Scientist: The target is the glycine cleavage system H protein from Spirochaetota, with this sequence: MGSLHFSRDHAWVRIEGSRAVVGISEFARSELGEVSYVELPPAGRRVARGEVVCSIDSLKSASDIYAPLSGTVAEANSRLAGEAGCALVNDDPQGEGWLFALDLEDPSELGELLDPEGYRRYLEEG

The starting design is a helical minibinder of 70 residues: PSELLRAFLWIVGLFERLLREQPGRAREIERNLEGMYERFEERFRRQGVSEADVREAREAYEALMRELRQ

Folding the sequences together gives this model.
Amino acid sequence: MGSLHFSRDHAWVRIEGSRAVVGISEFARSELGEVSYVELPPAGRRVARGEVVCSIDSLKSASDIYAPLSGTVAEANSRLAGEAGCALVNDDPQGEGWLFALDLEDPSELGELLDPEGYRRYLEEG
Amino acid sequence: PSELLRAFLWIVGLFERLLREQPGRAREIERNLEGMYERFEERFRRQGVSEADVREAREAYEALMRELRQ
Repeated sequence: MGSLHFSRDHAWVRIEGSRAVVGISEFARSELGEVSYVELPPAGRRVARGEVVCSIDSLKSASDIYAPLSGTVAEANSRLAGEAGCALVNDDPQGEGWLFALDLEDPSELGELLDPEGYRRYLEEG
Repeated sequence: PSELLRAFLWIVGLFERLLREQPGRAREIERNLEGMYERFEERFRRQGVSEADVREAREAYEALMRELRQ
């Protein structure tokens, strides 16, 4: 329903009540190429904004995924498990390819994220 | 076998198919496979994967690497 927010590390965030759903932006997905594996965080893990939460492998590279907001992992996307689960990340990185959800520790941190127009401008500058 | 081993073996299969489809990229595929294996070795260690699973992963990796280097 709501628009996505973005970190400068190319994570997107969709707010659903007190919970934030997180994934990688289409830009990040395209830079990685075909994603082959995602190491997802366990439920219950507390993370601080900027901490490495999980990692993504592609057939050509790998990238760490940084927490865009502080919180506790509420769940990871179970559909990404299994042999071909990464297809969701490849085909719909900003929708069904979400990675994990956080129960937020500090909702005011949302002010540090970019709205879609801000993210578009950020990508154009860099 | 562990979920991590199954994921690894599936990815080795993707590299095998990539090699068949694009044999002119064998050196690039080799480097990427080496990087991927190093990352999975670390994951195996962190997750305490059984010695049997570690050996199976290594054997699959080494078999593909021998194929790439022929």

Where does it sit?

Colleague: Its first two helices lie against strands carrying the target's S36, Y37, E39, S55 and D57, and reach loops around target L59 and E83. Every structure and binding verdict here comes from computation, and none from measurement. Each mutant is made from the best design so far, the incumbent, and compared with it.

Scientist: In the binder's first helix, W10 rests against target E83 and A84. Is the W10Y mutant predicted to bind more strongly?

Colleague: No, it appears comparable, so the starting design stays. Tyrosine keeps the contact with target E83 and gives up A84, suggesting that a smaller aromatic ring does much the same job.

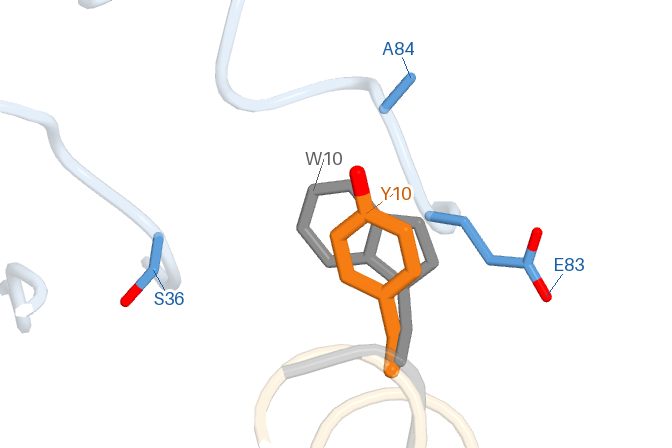
W10Y near target S36, E83 and A84, with the old side chain gray, the new one orange and target residues blue. Dashes in these pictures mark polar contacts in a single prediction; only those that persist from model to model count as bonds in the text.

Scientist: Next door, binder I11 lies against target S36 and Y37. Does I11Y favour binding or disfavour it?

Colleague: It strongly disfavours it in the prediction, which finds no reliable placement for the binder. There is probably too little room for a ring against this strand.

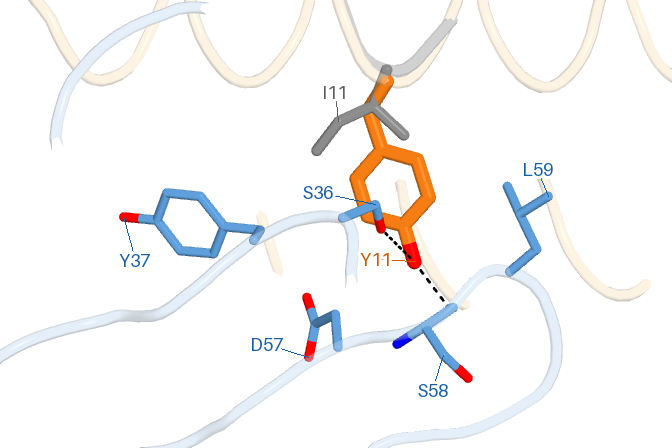
I11Y with target S36, Y37, D57, S58 and L59.

Scientist: In the second helix, R39 touches target A62 and forms a salt bridge with target D57. Is R39H an upgrade or a downgrade?

Colleague: A large predicted downgrade, with the bound arrangement left uncertain. Histidine is shorter and mostly uncharged, so it probably cannot replace arginine's pairing with the aspartate.

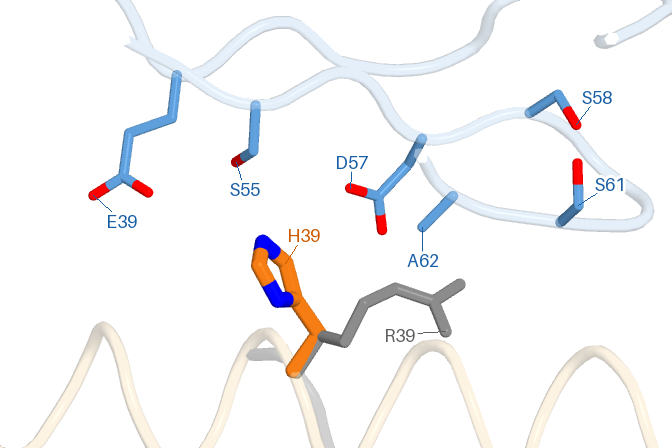
R39H laid onto the incumbent's pose, near target D57 and A62.

Scientist: Further along that helix, Q47 only grazes target E39. Can Q47R be regarded as beneficial?

Colleague: Yes, it is predicted to be beneficial, and this mutant becomes the incumbent. R47 forms a salt bridge with target E39. Added length and positive charge seem to turn a marginal contact into a useful one.

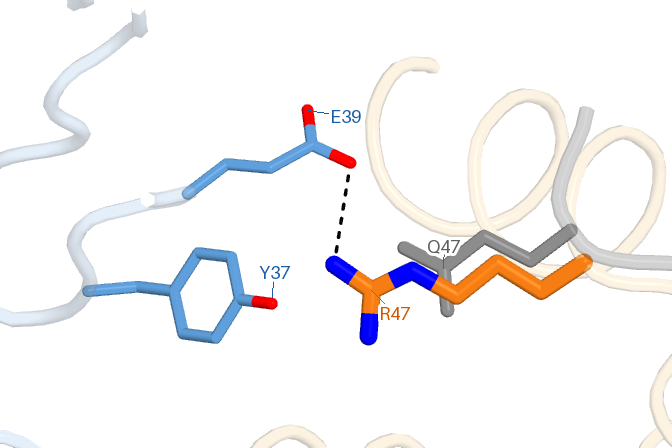
Q47R beside target Y37 and E39.

Scientist: Binder R43, a turn earlier, leans on target Y37 and E39, makes salt bridges with E39 and D57, and hydrogen-bonds to S55. With R43P, is binding tightened or loosened?

Colleague: Greatly loosened, by the look of the prediction, and no dependable complex emerges. Proline cannot supply those polar interactions and probably distorts the helix too.

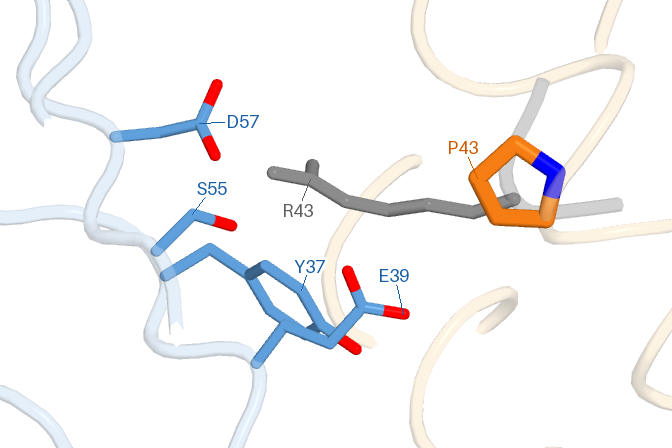
R43P overlaid on the incumbent's pose, with target Y37, E39, S55 and D57.

Scientist: Back to binder R39, the partner of target D57. Is R39Q predicted to bind more strongly?

Colleague: No, it appears to bind far more weakly, and its position is unresolved. Glutamine can donate hydrogen bonds, as histidine can, so polarity alone seems insufficient without arginine's charge and reach.

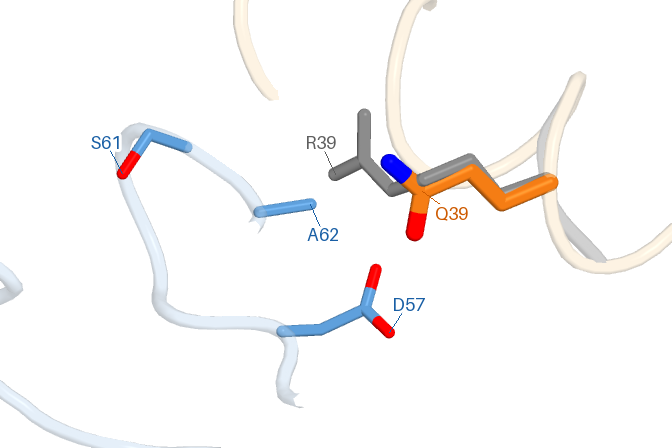
R39Q placed on the incumbent's pose, near target D57, S61 and A62.

Scientist: R46, in the binder's second helix, also has a salt bridge to target E39. Does R46P favour binding or disfavour it?

Colleague: It heavily disfavours predicted binding, leaving no trustworthy pose. Proline removes both the charge and a backbone hydrogen-bond donor, so the cause could be the lost bridge, a disturbed helix or both.

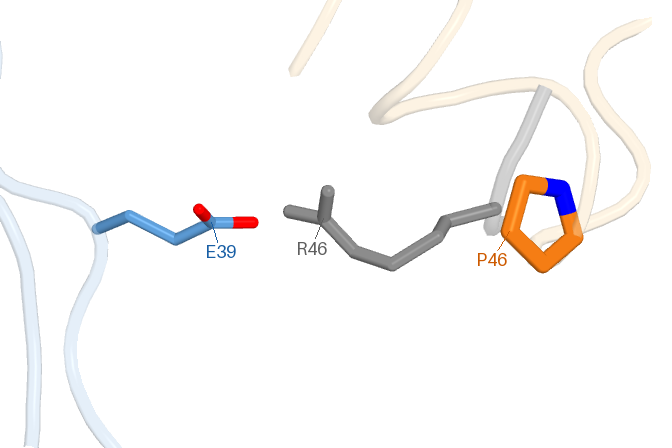
R46P laid onto the incumbent's pose, beside target E39.

Scientist: The incumbent's R47 pairs with that same glutamate. Is R47E an upgrade or a downgrade?

Colleague: A steep downgrade in the model, with no convincing docking. The replacement puts a negative charge near target E39, presumably exchanging attraction for repulsion.

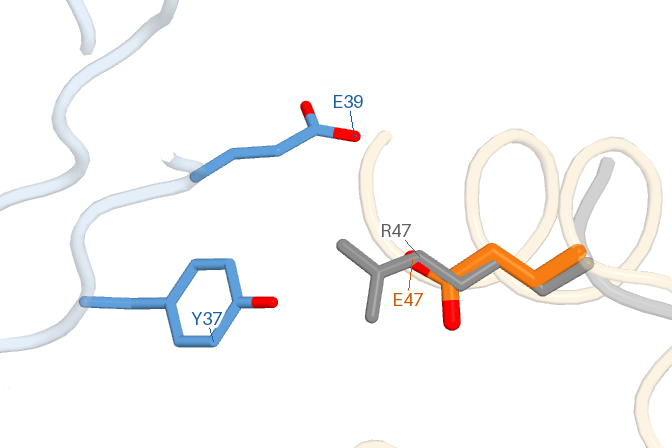
R47E with target Y37 and E39.

Scientist: R43W puts a large ring where the binder's arginine meets target Y37, E39, S55 and D57. Can it be regarded as beneficial?

Colleague: No, it is predicted to be highly detrimental, and the binder cannot be placed with confidence. Tryptophan could in principle stack on a tyrosine, but it is bulky and offers the acids no positive charge.

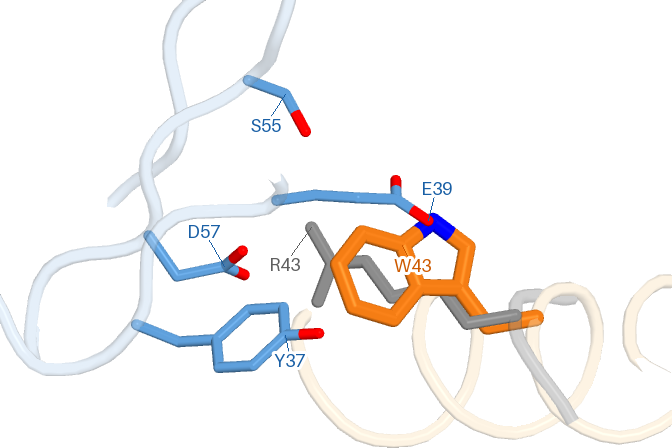
R43W superimposed on the incumbent's pose, with target Y37, E39, S55 and D57.

Scientist: I11L merely rearranges the binder side chain that touches target S36 and Y37. Is binding tightened or loosened?

Colleague: Much loosened, according to the model. L11 still meets target S36 but loses Y37. Leucine is just as large and about as hydrophobic, so its different branching probably fits this spot poorly.

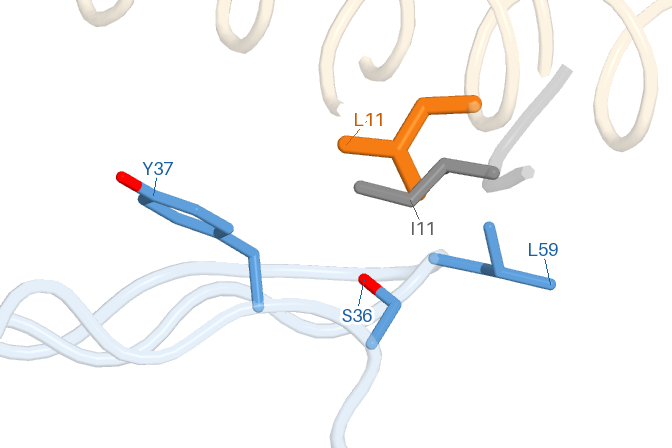
I11L near target S36, Y37 and L59.

Scientist: Near the start of the first helix, L4 sits against target Y37. Is L4F predicted to bind more strongly?

Colleague: No, it appears to bind much more weakly. There is no reliable pose to explain why, though the larger, rigid ring may not fit where leucine does.

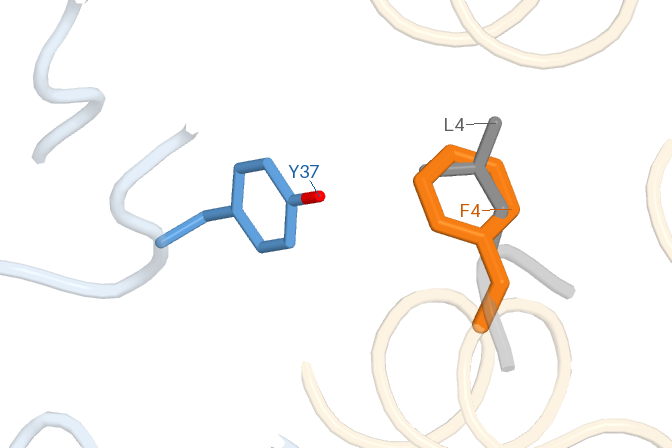
L4F beside target Y37.

Scientist: L4A instead shrinks that leucine beside target Y37. Does it favour binding or disfavour it?

Colleague: It sharply disfavours computed binding, again without a settled pose. Alanine is probably too short to reach the tyrosine. Taken with phenylalanine, it suggests a need for a medium-sized hydrophobic side chain.

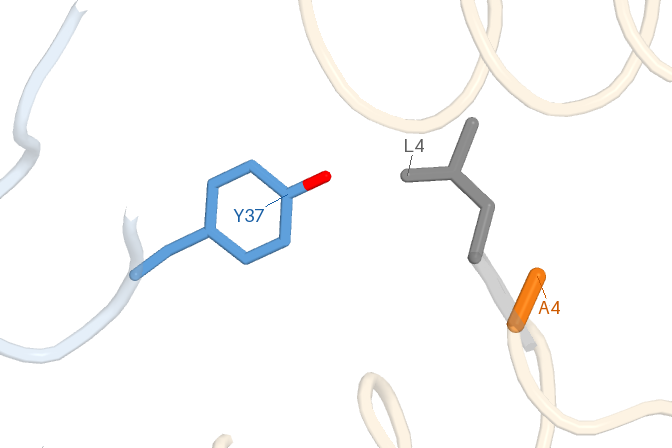
L4A beside target Y37.

Scientist: R43H offers a smaller, polar ring in place of the arginine bridging target E39 and D57. Upgrade or downgrade?

Colleague: A major downgrade, as predicted binding goes, and the complex is poorly defined. Histidine likely lacks the length and steady charge to engage both acids.

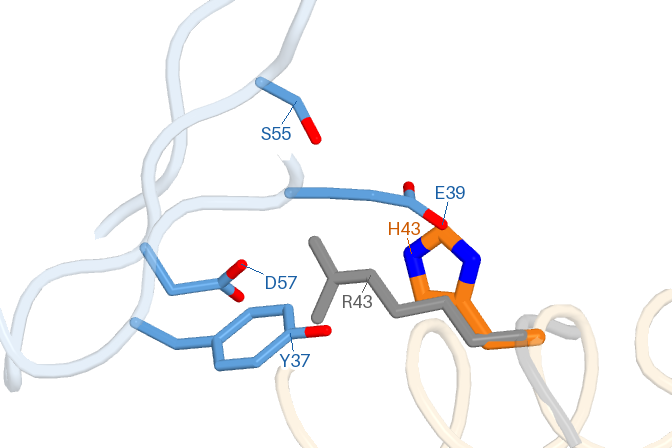
R43H set on the incumbent's pose, with target Y37, E39, S55 and D57.

Scientist: Binder R43 also lies against the ring of target Y37. Can a hydrophobic replacement, R43V, be regarded as beneficial?

Colleague: No, it is modelled as very detrimental, with no credible placement. Valine is short, less suited to helices and unable to form salt bridges, so it probably replaces little of what arginine does.

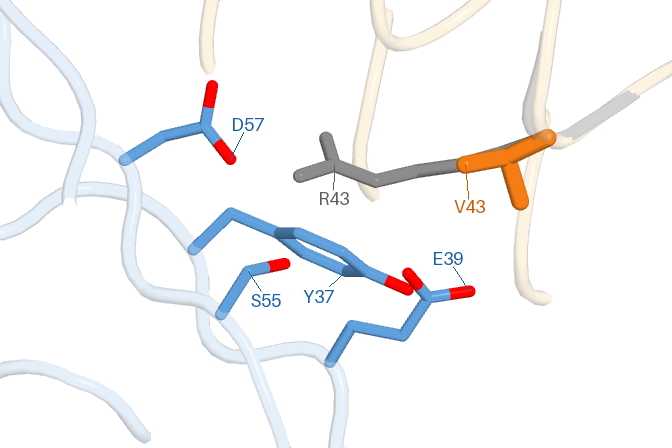
R43V laid onto the incumbent's pose, with target Y37, E39, S55 and D57.

Scientist: W10Y comes up again, now in the incumbent carrying Q47R, where W10 contacts target E83. Is binding tightened or loosened?

Colleague: Tightened, by the look of the prediction, making W10Y/Q47R the incumbent. Y10 keeps target E83, while binder M36 gains a contact with target D57. The smaller ring may let the helices settle differently. The same replacement is neutral in the starting design, so its value seems to depend on the rest of the sequence.

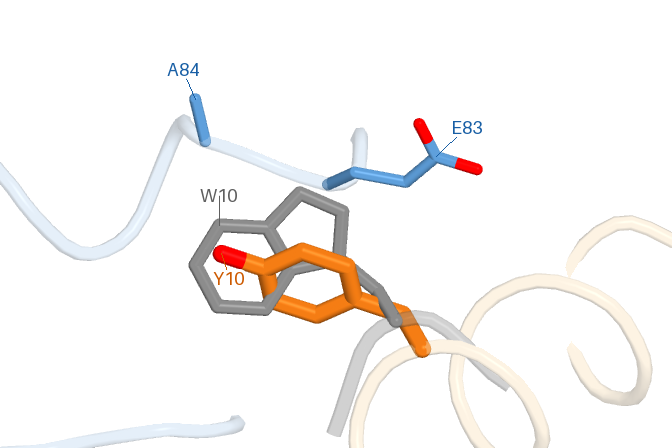
W10Y with target E83 and A84.

Scientist: R43N keeps a polar group where the binder's arginine hydrogen-bonds to target S55 and pairs with E39 and D57. Is it predicted to bind more strongly?

Colleague: No, it appears far weaker, and its docking is uncertain. With proline, tryptophan, histidine and valine also faring badly, the likeliest requirement here is length combined with positive charge.

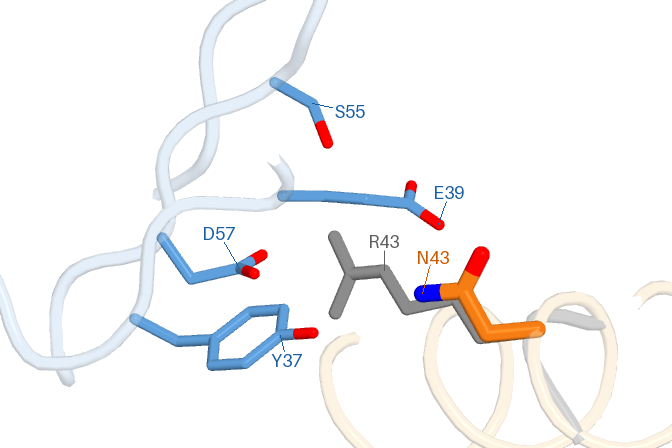
R43N overlaid on the incumbent's pose, with target Y37, E39, S55 and D57.

Scientist: In this incumbent, I11 rests on target S36. Does I11A favour binding or disfavour it?

Colleague: It favours predicted binding, and joins W10Y and Q47R in the incumbent. A11 hardly reaches target S36, and binder M36 loses its packing against target D57. Further along the first helix, however, L14 now meets target S36, R17 forms a salt bridge with target E34, and L18 contacts target L59. Less bulk probably lets the helix lie closer, which would also fit the poor showing of tyrosine and leucine in earlier incumbents.

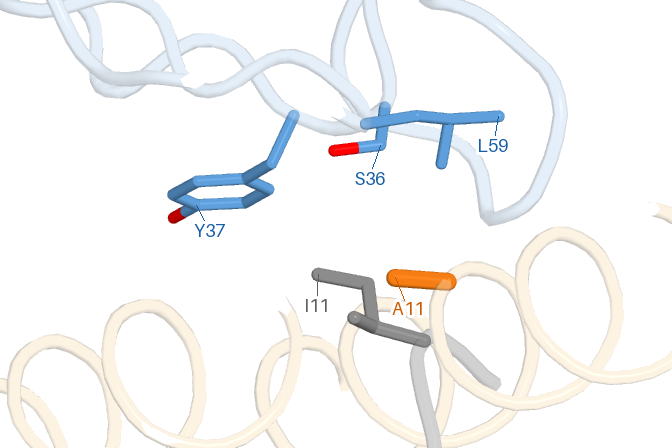
I11A near target S36, Y37 and L59.

Scientist: M36, in the binder's second helix, now just brushes target S36 and D57. Is M36E an upgrade or a downgrade?

Colleague: A severe predicted downgrade, with no clear bound arrangement. Even a lightly touching position can matter: glutamate here would probably be partly buried and repelled by target D57.

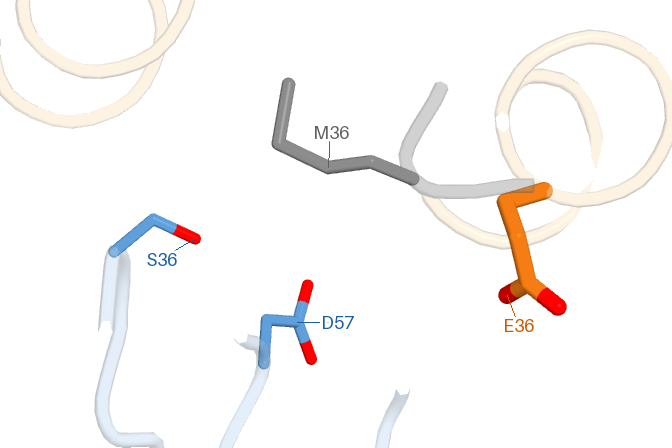
M36E placed on the incumbent's pose, near target S36 and D57.

Scientist: In the first helix, L14 nestles against target S36 and L59. Can L14H be regarded as beneficial?

Colleague: No, it is computed to be strongly detrimental. H14 still touches target L59 but loses S36. A flat, polar ring is probably a poor substitute for leucine beside that hydrophobic loop residue.

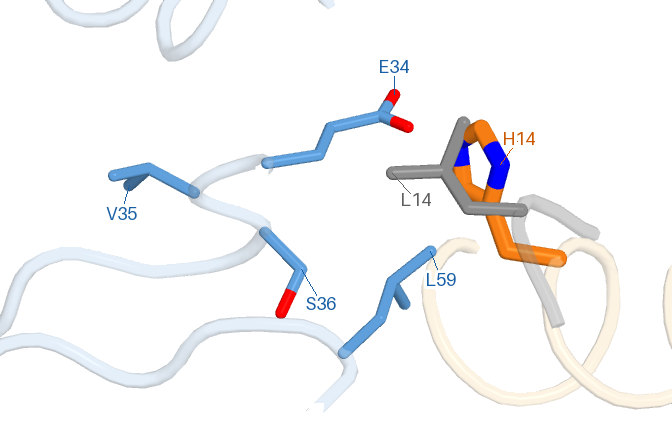
L14H with target E34, V35, S36 and L59.

Scientist: Which design comes out best overall?

Colleague: The W10Y/I11A/Q47R mutant, which has a confidently modelled interface and is predicted to bind far better than the start. Its sequence is: PSELLRAFLYAVGLFERLLREQPGRAREIERNLEGMYERFEERFRRRGVSEADVREAREAYEALMRELRQ

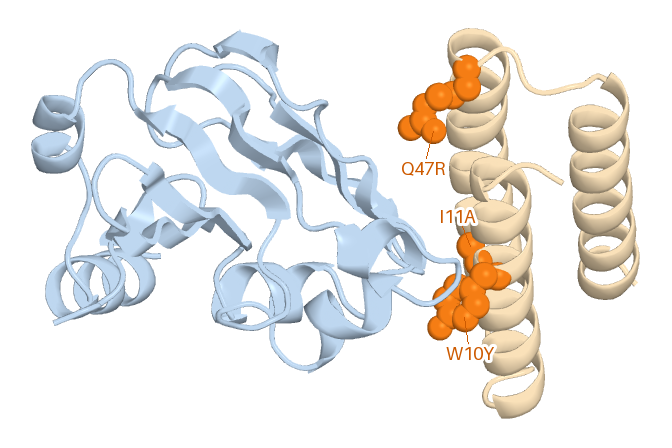
The final complex, with the target pale blue, the binder pale orange and the side chains changed from the start as orange spheres.

Scientist: So what does this target want from a binder?

Colleague: The predictions favour long, positive side chains facing its acids. Binder R39 pairs with target D57, R43 spans target D57 and E39, R46 and R47 join it at E39, and R17 reaches target E34.

They also favour well-fitted hydrophobic packing, with binder L4, A7 and F40 around target Y37, and binder L14, F15 and L18 around target L59, whose backbone hydrogen-bonds to binder N32. Of that group, only L4 and L14 are probed by replacements, and leucine does best at both. Binder position 11 does best with a small alanine, and tyrosine at 10 helps once R47 is present.

What the predictions discourage on the binder is losing the arginine at 39 or 43, proline in the second helix, acids at 36 or 47, leucine or tyrosine at 11, a much larger or smaller residue at 4, and a polar ring at 14.